Student: The target is the UPF0235 protein Msm_1603 from Methanobrevibacter, with this sequence: MSNKYLNAISSLDNNVFIDIEVSPNSNKFQISGFNEWRNRFEIRIKQVPQKGKANKEIVKELSKIFNCDVSISKGEKSSQKTIVCYNVSIDCILEKLSEIL

The starting binder is this nanobody: EVQLVESGGGVVQPGGSLRLSCAASGFTISSYFMYWYRQAAGIERELIASIQSEGNTYYVDSVKGRFTISRDNSENTMYLQMNSLRAEDTGLYYCARLKNPGSYIGLDGFYWGQGTLVTVSS

Computed backbone of the complex, before any changes:
């Protein structure tokens, strides 16, 4: 497990916040890597960059991956977003990210 | 209109059991993640358990092994079976559902019931 991920992840009140960078128009939804320069997880999405569609895909797919409710806490209109994963532990999130990356 | 109504609270001795109910209306309970929170006097509400739309469950460490969350989809009702109750379990128990997953606004982002009081005392 890499401590570098903690530069993009924090917790508050049983919720975990994750900083991401979104790239639209991909063949599939994917958590594709971690950008050490920007301290953000790279997320590829299928939808066009219209914000309602992109945000809906992100919430739906990350909720499935992390098995929790998900919302956009910051950057709803930006490719640089912060998501919140409700009522999960940071260790659970780190374990899932390590399995994927 | 989304409504959540908790019931089943009461006074019990340490080591006793209670079963709480959360009757939901205005939505299908099995389509959402549902939560139990509790609030002791002078403390903010804290998560204790959740049940996912697929049926998987989560418990915080302090209640794991003693509390069981479940639901009856035909009655649109969630339950919390509380066994081996301790004095520190005393508090107001709430069921909750996230309103809108699009924007984070803390605890104001959940629908809440009015709560049901659990008192554990000898």
């Amino acid at each position: 497990m890499s401590n570098k991920y903690l530069n993009a992840i924090s917790s508050l009140d049983n919720n975990v916040f994750i900083d991401i960078e979104v790239s639209p128009n991909s063949n599939k939804f994917q958590i594709s890597g971690f950008n050490e320069w920007r301290n953000r997880f790279e997320i590829r999405i299928k939808q066009v960059p219209q914000k309602g569609k992109a945000n809906k895909e992100i919430v739906k797919e990350l909720s499935k991956i992390f098995n929790c409710d998900v919302s956009i806490s910051k950057g709803e209109k930006s490719s640089q977003k912060t998501i919140v994963c409700y009522n999960v532990s940071i260790d659970c999130i780190l374990e899932k990210l390590s399995e994927i990356l | 209109e989304v409504q959540l109504v908790e019931s089943g609270g009461g006074v019990v001795q340490p080591g006793g059991s209670l079963r709480l109910s959360c009757a939901a209306s205005g939505f299908t309970i099995s389509s959402y993640f549902m939560y139990w929170y509790r609030q002791a006097a002078g403390i903010e509400r804290e998560l204790i358990a959740s049940i996912q739309s697929e049926g998987n469950t989560y418990y915080v460490d302090s209640v794991k092994g003693r509390f069981t969350i479940s639901r009856d989809n035909s009655e649109n009702t969630m339950y919390l079976q509380m066994n081996s109750l301790r004095a520190e379990d005393t508090g107001l128990y709430y069921c909750a559902r996230l309103k809108n997953p699009g924007s984070y606004i803390g605890l104001d982002g959940f629908y809440w019931g009015q709560g049901t009081l659990v008192t554990v005392s000898s």

How does it sit?

Tutor: All structures and binding effects here are predicted, not measured. Numbering runs sequentially along each chain, not by an antibody scheme.

In CDR3, Y104 lies against the target's strand residues F17, S73, V84 and Y86. The binder's L98 and F110 also meet Y86, while its P101 rests on V59 in a target helix. From CDR1, F33 covers target residues N67 to D69, and Y35 hydrogen-bonds to D69. CDR2's Q52 bonds to target N67, and framework residues Y37 and L47 hold target N87.

Student: What does G102Y do in round one?

Tutor: It ranks higher and becomes the baseline. Glycine offers only a backbone hydrogen bond to target I72, whereas tyrosine packs against N55, K56 and V59 on the target helix. Binder P101 takes over the I72 bond, and binder S103 loses its bond to target E76. The added packing probably outweighs that loss.

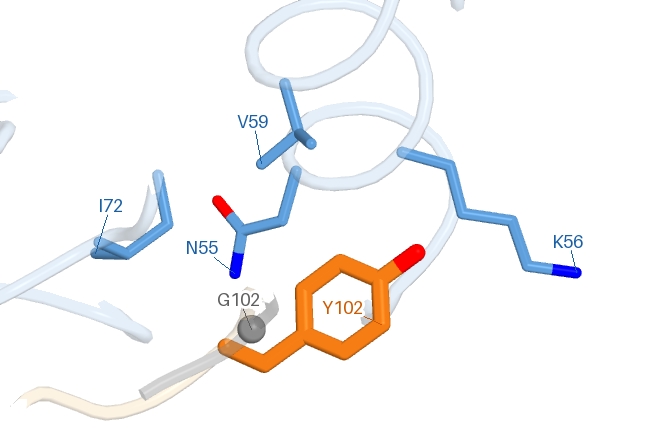
G102Y near target N55, K56, V59 and I72, with the old side chain gray, the new one orange and target residues blue. Each close-up shows one of several predicted models, with close polar atoms joined by dashes; some don't hold up in repeat predictions, and the text doesn't count them.

Student: And P101M+S103W+Y104K?

Tutor: That ranks far lower, with no reliable placement on the target. In the baseline, P101 meets target V59, S71 and I72, S103 makes only glancing contact, and Y104 covers a largely hydrophobic patch. Lysine plausibly suits that patch poorly, but the three swaps cannot be separated.

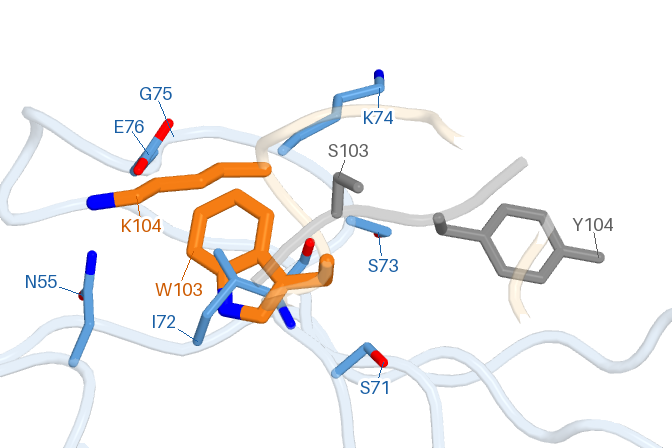
S103W+Y104K overlaid on the baseline pose, near target N55 and S71 to E76.

Student: What about Y35E, in CDR1?

Tutor: It is predicted to destabilize the complex severely. Tyrosine bonds to target D69 and leans on target N87; with glutamate, the model settles on no pose. A negative charge beside D69 would probably be repelled, and cannot replace the hydroxyl as a hydrogen-bond donor.

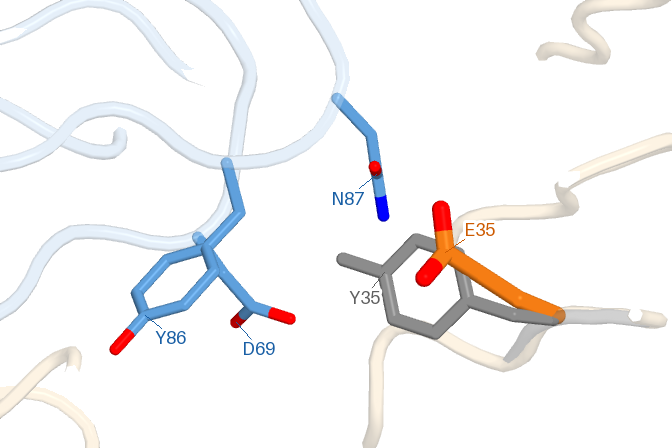
Y35E overlaid on the baseline pose, near target D69, Y86 and N87.

Student: How does Y58Q fare, in CDR2?

Tutor: It ranks better and is carried forward. The tyrosine has no steady contact, while glutamine brushes target N67 and N87. A smaller polar side chain may suit those loop asparagines, though such light contact explains little.

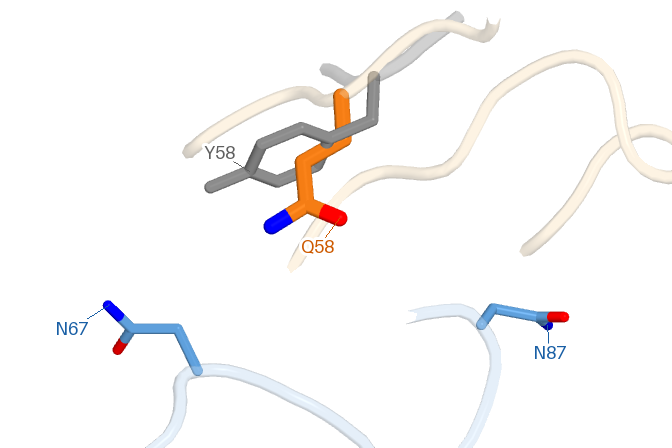
Y58Q beside target N67 and N87.

Student: What happens with F33R+Q58Y+P101D?

Tutor: By the model, it is much less likely to bind, and its placement is uncertain. It undoes the previous swap and puts charges where F33 covers target N67 to D69 and P101 meets target V59. Lost packing at either site could be responsible.

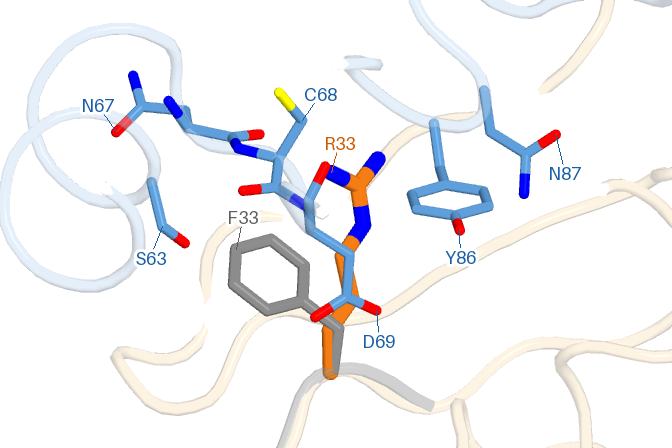
F33R overlaid on the baseline pose, near target N67, C68 and D69.

Student: And Y102K?

Tutor: The swap is expected to reduce affinity sharply. The ring lying on target N55, K56 and V59 is gone, and no dependable pose remains. Since even glycine allows a pose here, lysine may add a penalty of its own, perhaps repulsion from K56.

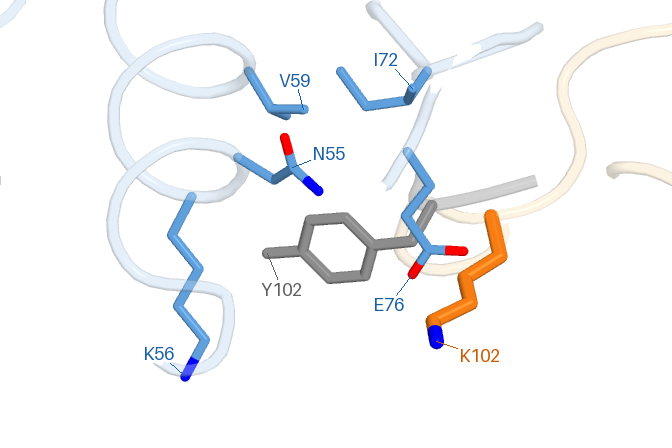
Y102K overlaid on the baseline pose, near target N55, K56 and V59.

Student: What comes of E54D+N56S+I105V?

Tutor: Together they are predicted to stabilize the complex, and all three join the baseline. None of the old residues has steady contact. Now S56 hydrogen-bonds to target N67 and D54 grazes it, while V105 still has no steady partner. The shorter CDR2 side chains may fit that loop better, but no single swap can take the credit.

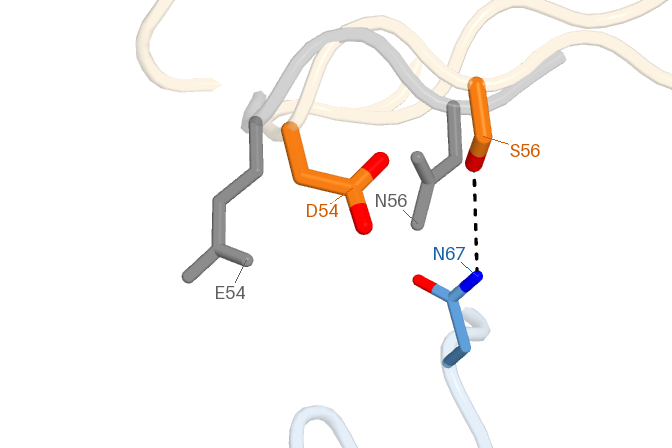
N56S+E54D beside target N67.

Student: How about L98T, in CDR3?

Tutor: It ranks far worse. Leucine sits against target D69 and Y86, and the threonine variant has no trustworthy pose. Being shorter and more polar, threonine probably leaves that space underfilled.

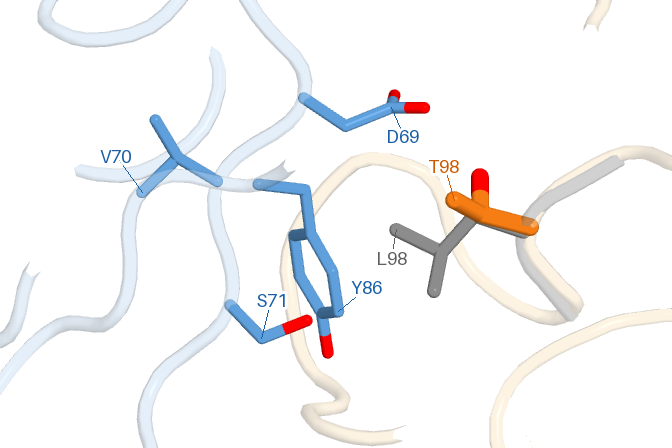
L98T overlaid on the baseline pose, near target D69 and Y86.

Student: Where does D54R+N100D+Y104L rank?

Tutor: Far lower, without a clear binding arrangement. Binder D54 and N100 only skim target N67 and S71 respectively, whereas Y104 lies broadly across the target's strands. Losing that flat ring is the likeliest cause, although two charge changes come with it.

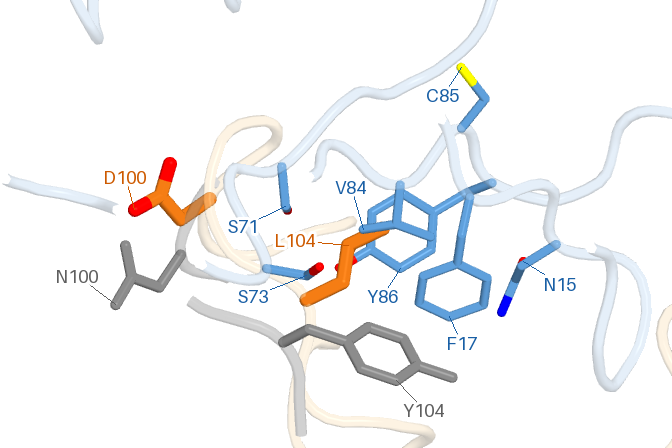
Y104L+N100D overlaid on the baseline pose, near target F17, S71, V84 and Y86.

Student: And D54H alone?

Tutor: That ranks lower. Aspartate's light touch on target N67 disappears, as does binder S56's hydrogen bond to it. Aspartate may help position this part of CDR2 in a way the bulkier histidine does not.

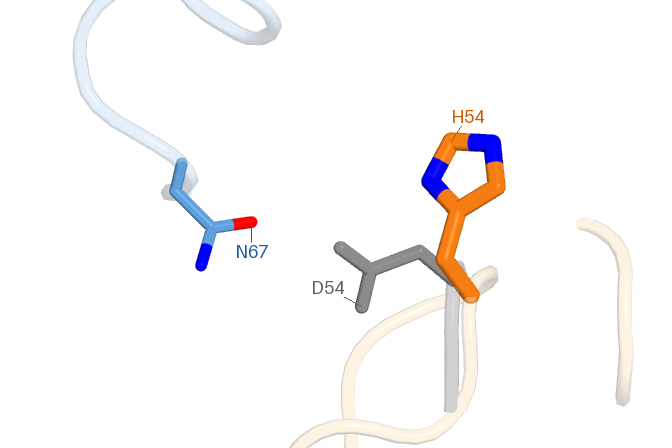
D54H beside target N67.

Student: What does Y102V do?

Tutor: It is expected to reduce affinity. Valine gives up the packing on the target helix and takes the backbone bond to target I72 from binder P101. Elsewhere, the binder's Q52, S103 and Y104 gain contacts with target N67, E76 and I72 respectively. These apparently cannot make up for a ring that reaches the helix.

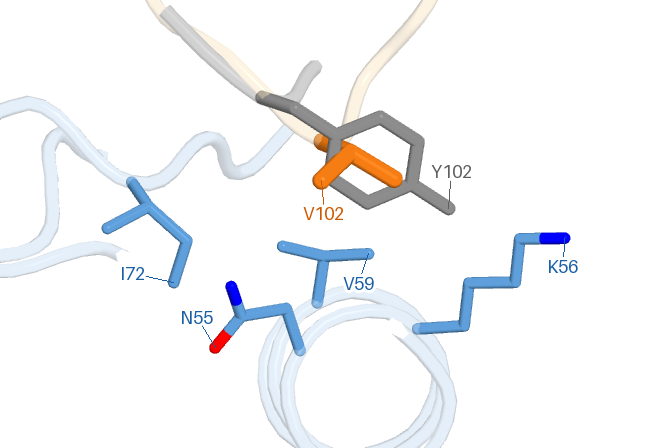
Y102V beside target N55, K56, V59 and I72.

Student: What about S53K, in CDR2?

Tutor: The model makes it more likely to bind, so it enters the baseline. Neither serine nor lysine contacts the target steadily, but neighbouring Q52 now packs against target N67 and regains a hydrogen bond to its backbone. The benefit may be indirect, through the shape of CDR2.

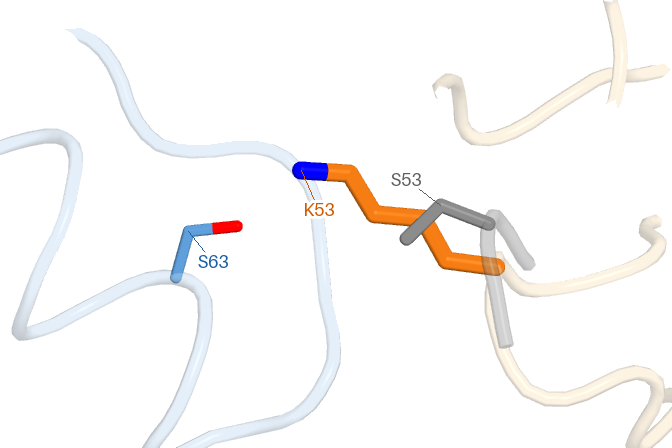
S53K shown with target S63.

Student: How does Y104G compare?

Tutor: It ranks far worse. The baseline tyrosine covers target F17, S73, V84 and Y86, and by now also has a backbone bond to target I72. Glycine merely grazes I72. Other contacts shift too: binder Y37 loses its bond to target N87 while binder S50 gains one. The ring seems to anchor the wider interface.

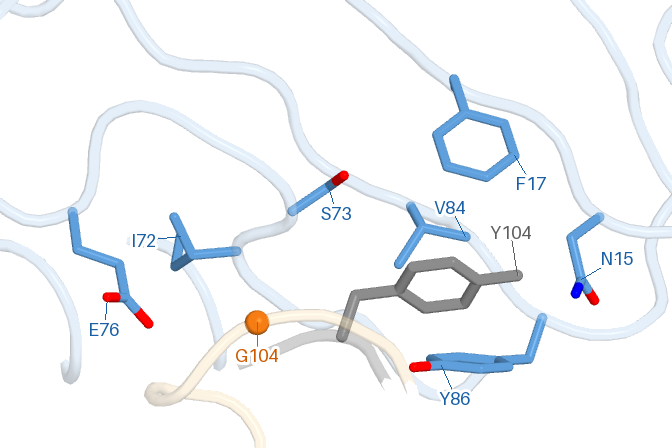
Y104G beside target F17, I72, S73, V84 and Y86.

Student: And Y104R?

Tutor: A large destabilization of the complex is predicted. Arginine keeps none of tyrosine's contacts, and binder Y37 again loses its bond to target N87, though the binder's P101 and V105 settle against target S71 and S73. Size alone appears insufficient, as a flexible, charged chain is a poor match for this hydrophobic patch.

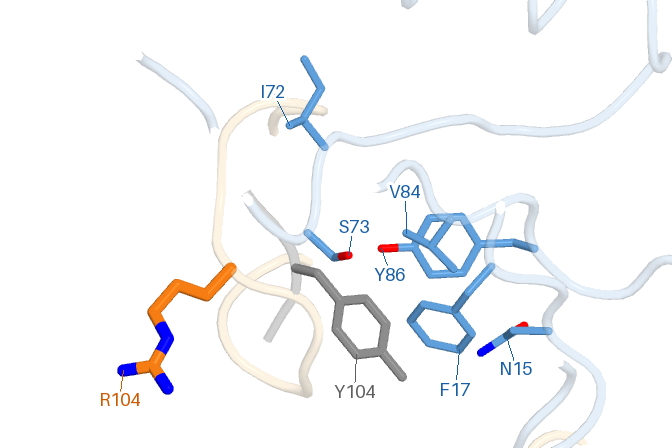
Y104R beside target F17, S73, V84 and Y86.

Student: What is the result for F33R+Q52N+Y102D?

Tutor: It ranks much lower, and the model cannot place it reliably. The swaps remove the rings lying on the target's N67 loop and its helix, and shorten the glutamine that reaches N67's backbone. Any of these could matter.

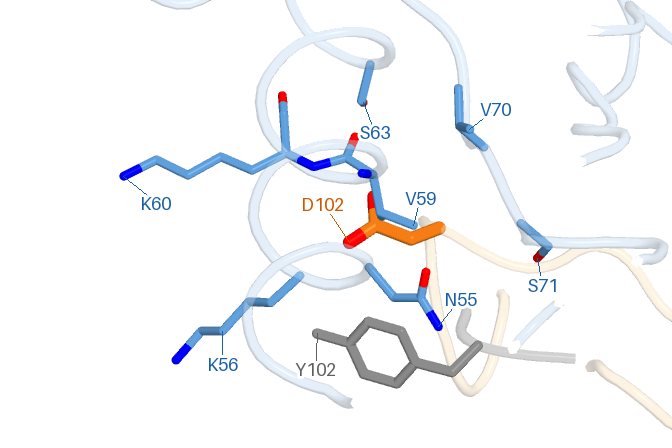
Y102D overlaid on the baseline pose, near target N55, K56 and V59.

Student: And for F33W+S56N+Y102I?

Tutor: Expected affinity falls steeply, with no convincing pose. Tryptophan may crowd the target loop where F33 fits, and isoleucine, like valine, may miss the helix. Binder S56 only brushes target N67 in this baseline, but its share is unknown.

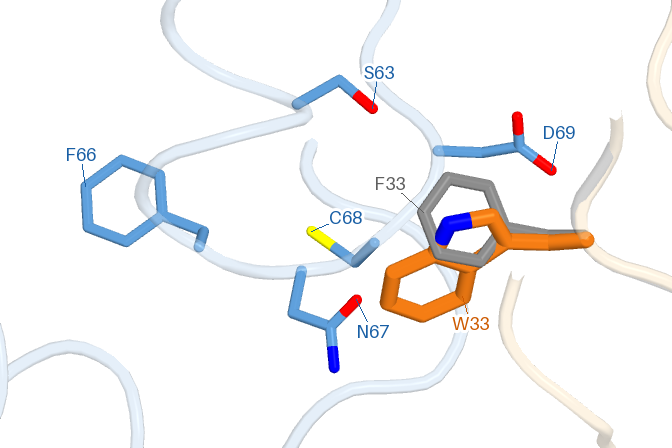
F33W overlaid on the baseline pose, near target F66, N67, C68 and D69.

Student: How does F33Y+Y104F+F110L fare?

Tutor: It ranks far worse and has no settled pose. The swaps add a hydroxyl near target N67 to D69, remove one over the strand patch, and take away F110's ring beside target Y86. Each looks conservative, so the fit seems exacting at one or more of these sites.

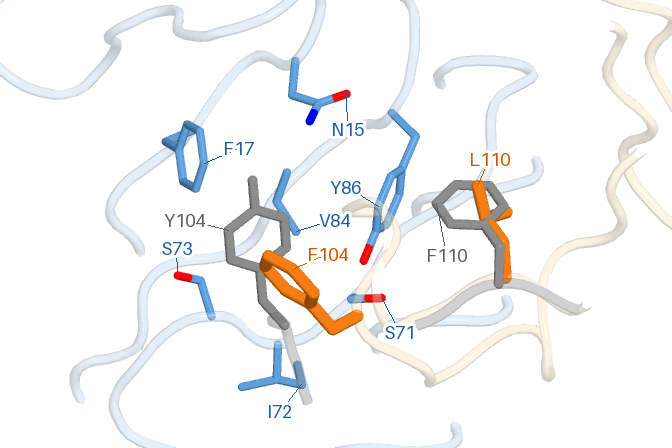
Y104F+F110L overlaid on the baseline pose, near target F17, V84 and Y86.

Student: What does F33N do by itself?

Tutor: Binding becomes much less likely, by the model. Phenylalanine spans target N67, C68 and D69, and with asparagine no firm pose emerges. Although that loop is largely polar, it seems to need a broad ring against it.

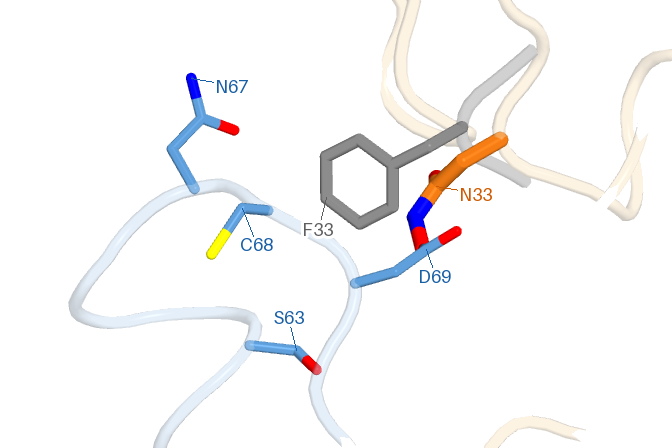
F33N shown with target S63, N67, C68 and D69.

Student: And Y35F?

Tutor: It ranks far lower, with no reliable pose. Phenylalanine retains the ring that meets target N87 but lacks the hydroxyl that bonds to target D69. Together with Y35E, this suggests that donating that hydrogen bond matters greatly.

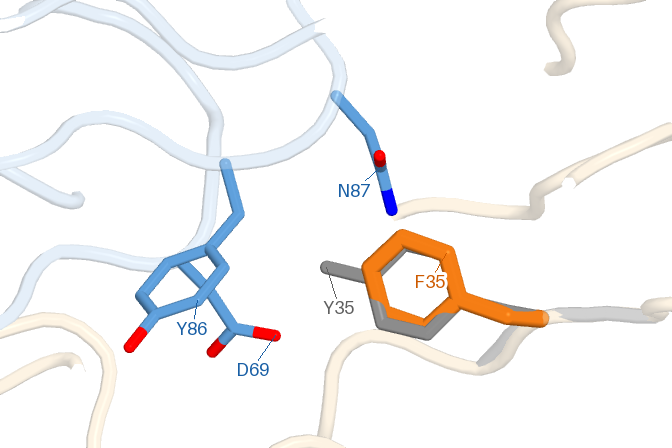
Y35F overlaid on the baseline pose, near target D69, Y86 and N87.

Student: Which design ranks highest overall?

Tutor: The one carrying S53K+E54D+N56S+Y58Q+G102Y+I105V, which ranks far better than the start and has a confidently predicted interface. Its sequence is: EVQLVESGGGVVQPGGSLRLSCAASGFTISSYFMYWYRQAAGIERELIASIQKDGSTQYVDSVKGRFTISRDNSENTMYLQMNSLRAEDTGLYYCARLKNPYSYVGLDGFYWGQGTLVTVSS

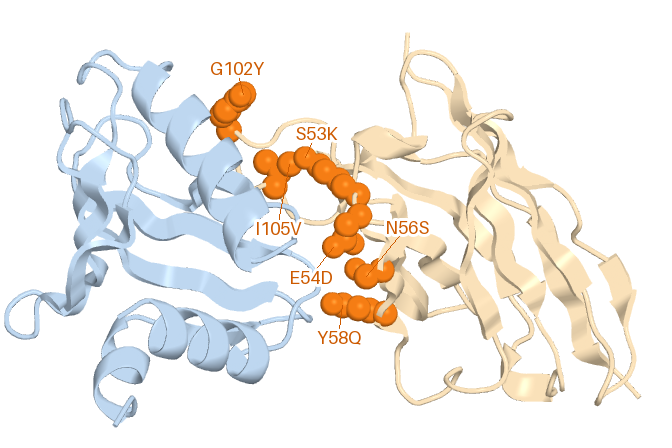
The whole final complex, with the target pale blue, the binder pale orange and side chains that differ from the start as orange spheres.

Student: So what does this target want from a binder?

Tutor: The predictions favor aromatic rings at three binder sites: Y104 on the target's strand patch, Y102 on its helix and F33 on its N67 loop. They also favor Y35 donating a hydrogen bond to target D69, and hydrophobic L98 beside target Y86. The binder's P101 and Y104 bond backbone to backbone with target I72. Its Y37, L47, Q52 and F110 complete the interface, though none of those four is swapped alone.

There is room for change at the CDR2 rim, where the favored set is polar: K53, D54, S56 and Q58. In the core, the predictions argue against introducing charges, shrinking the rings or the leucine, and dropping Y35's hydroxyl.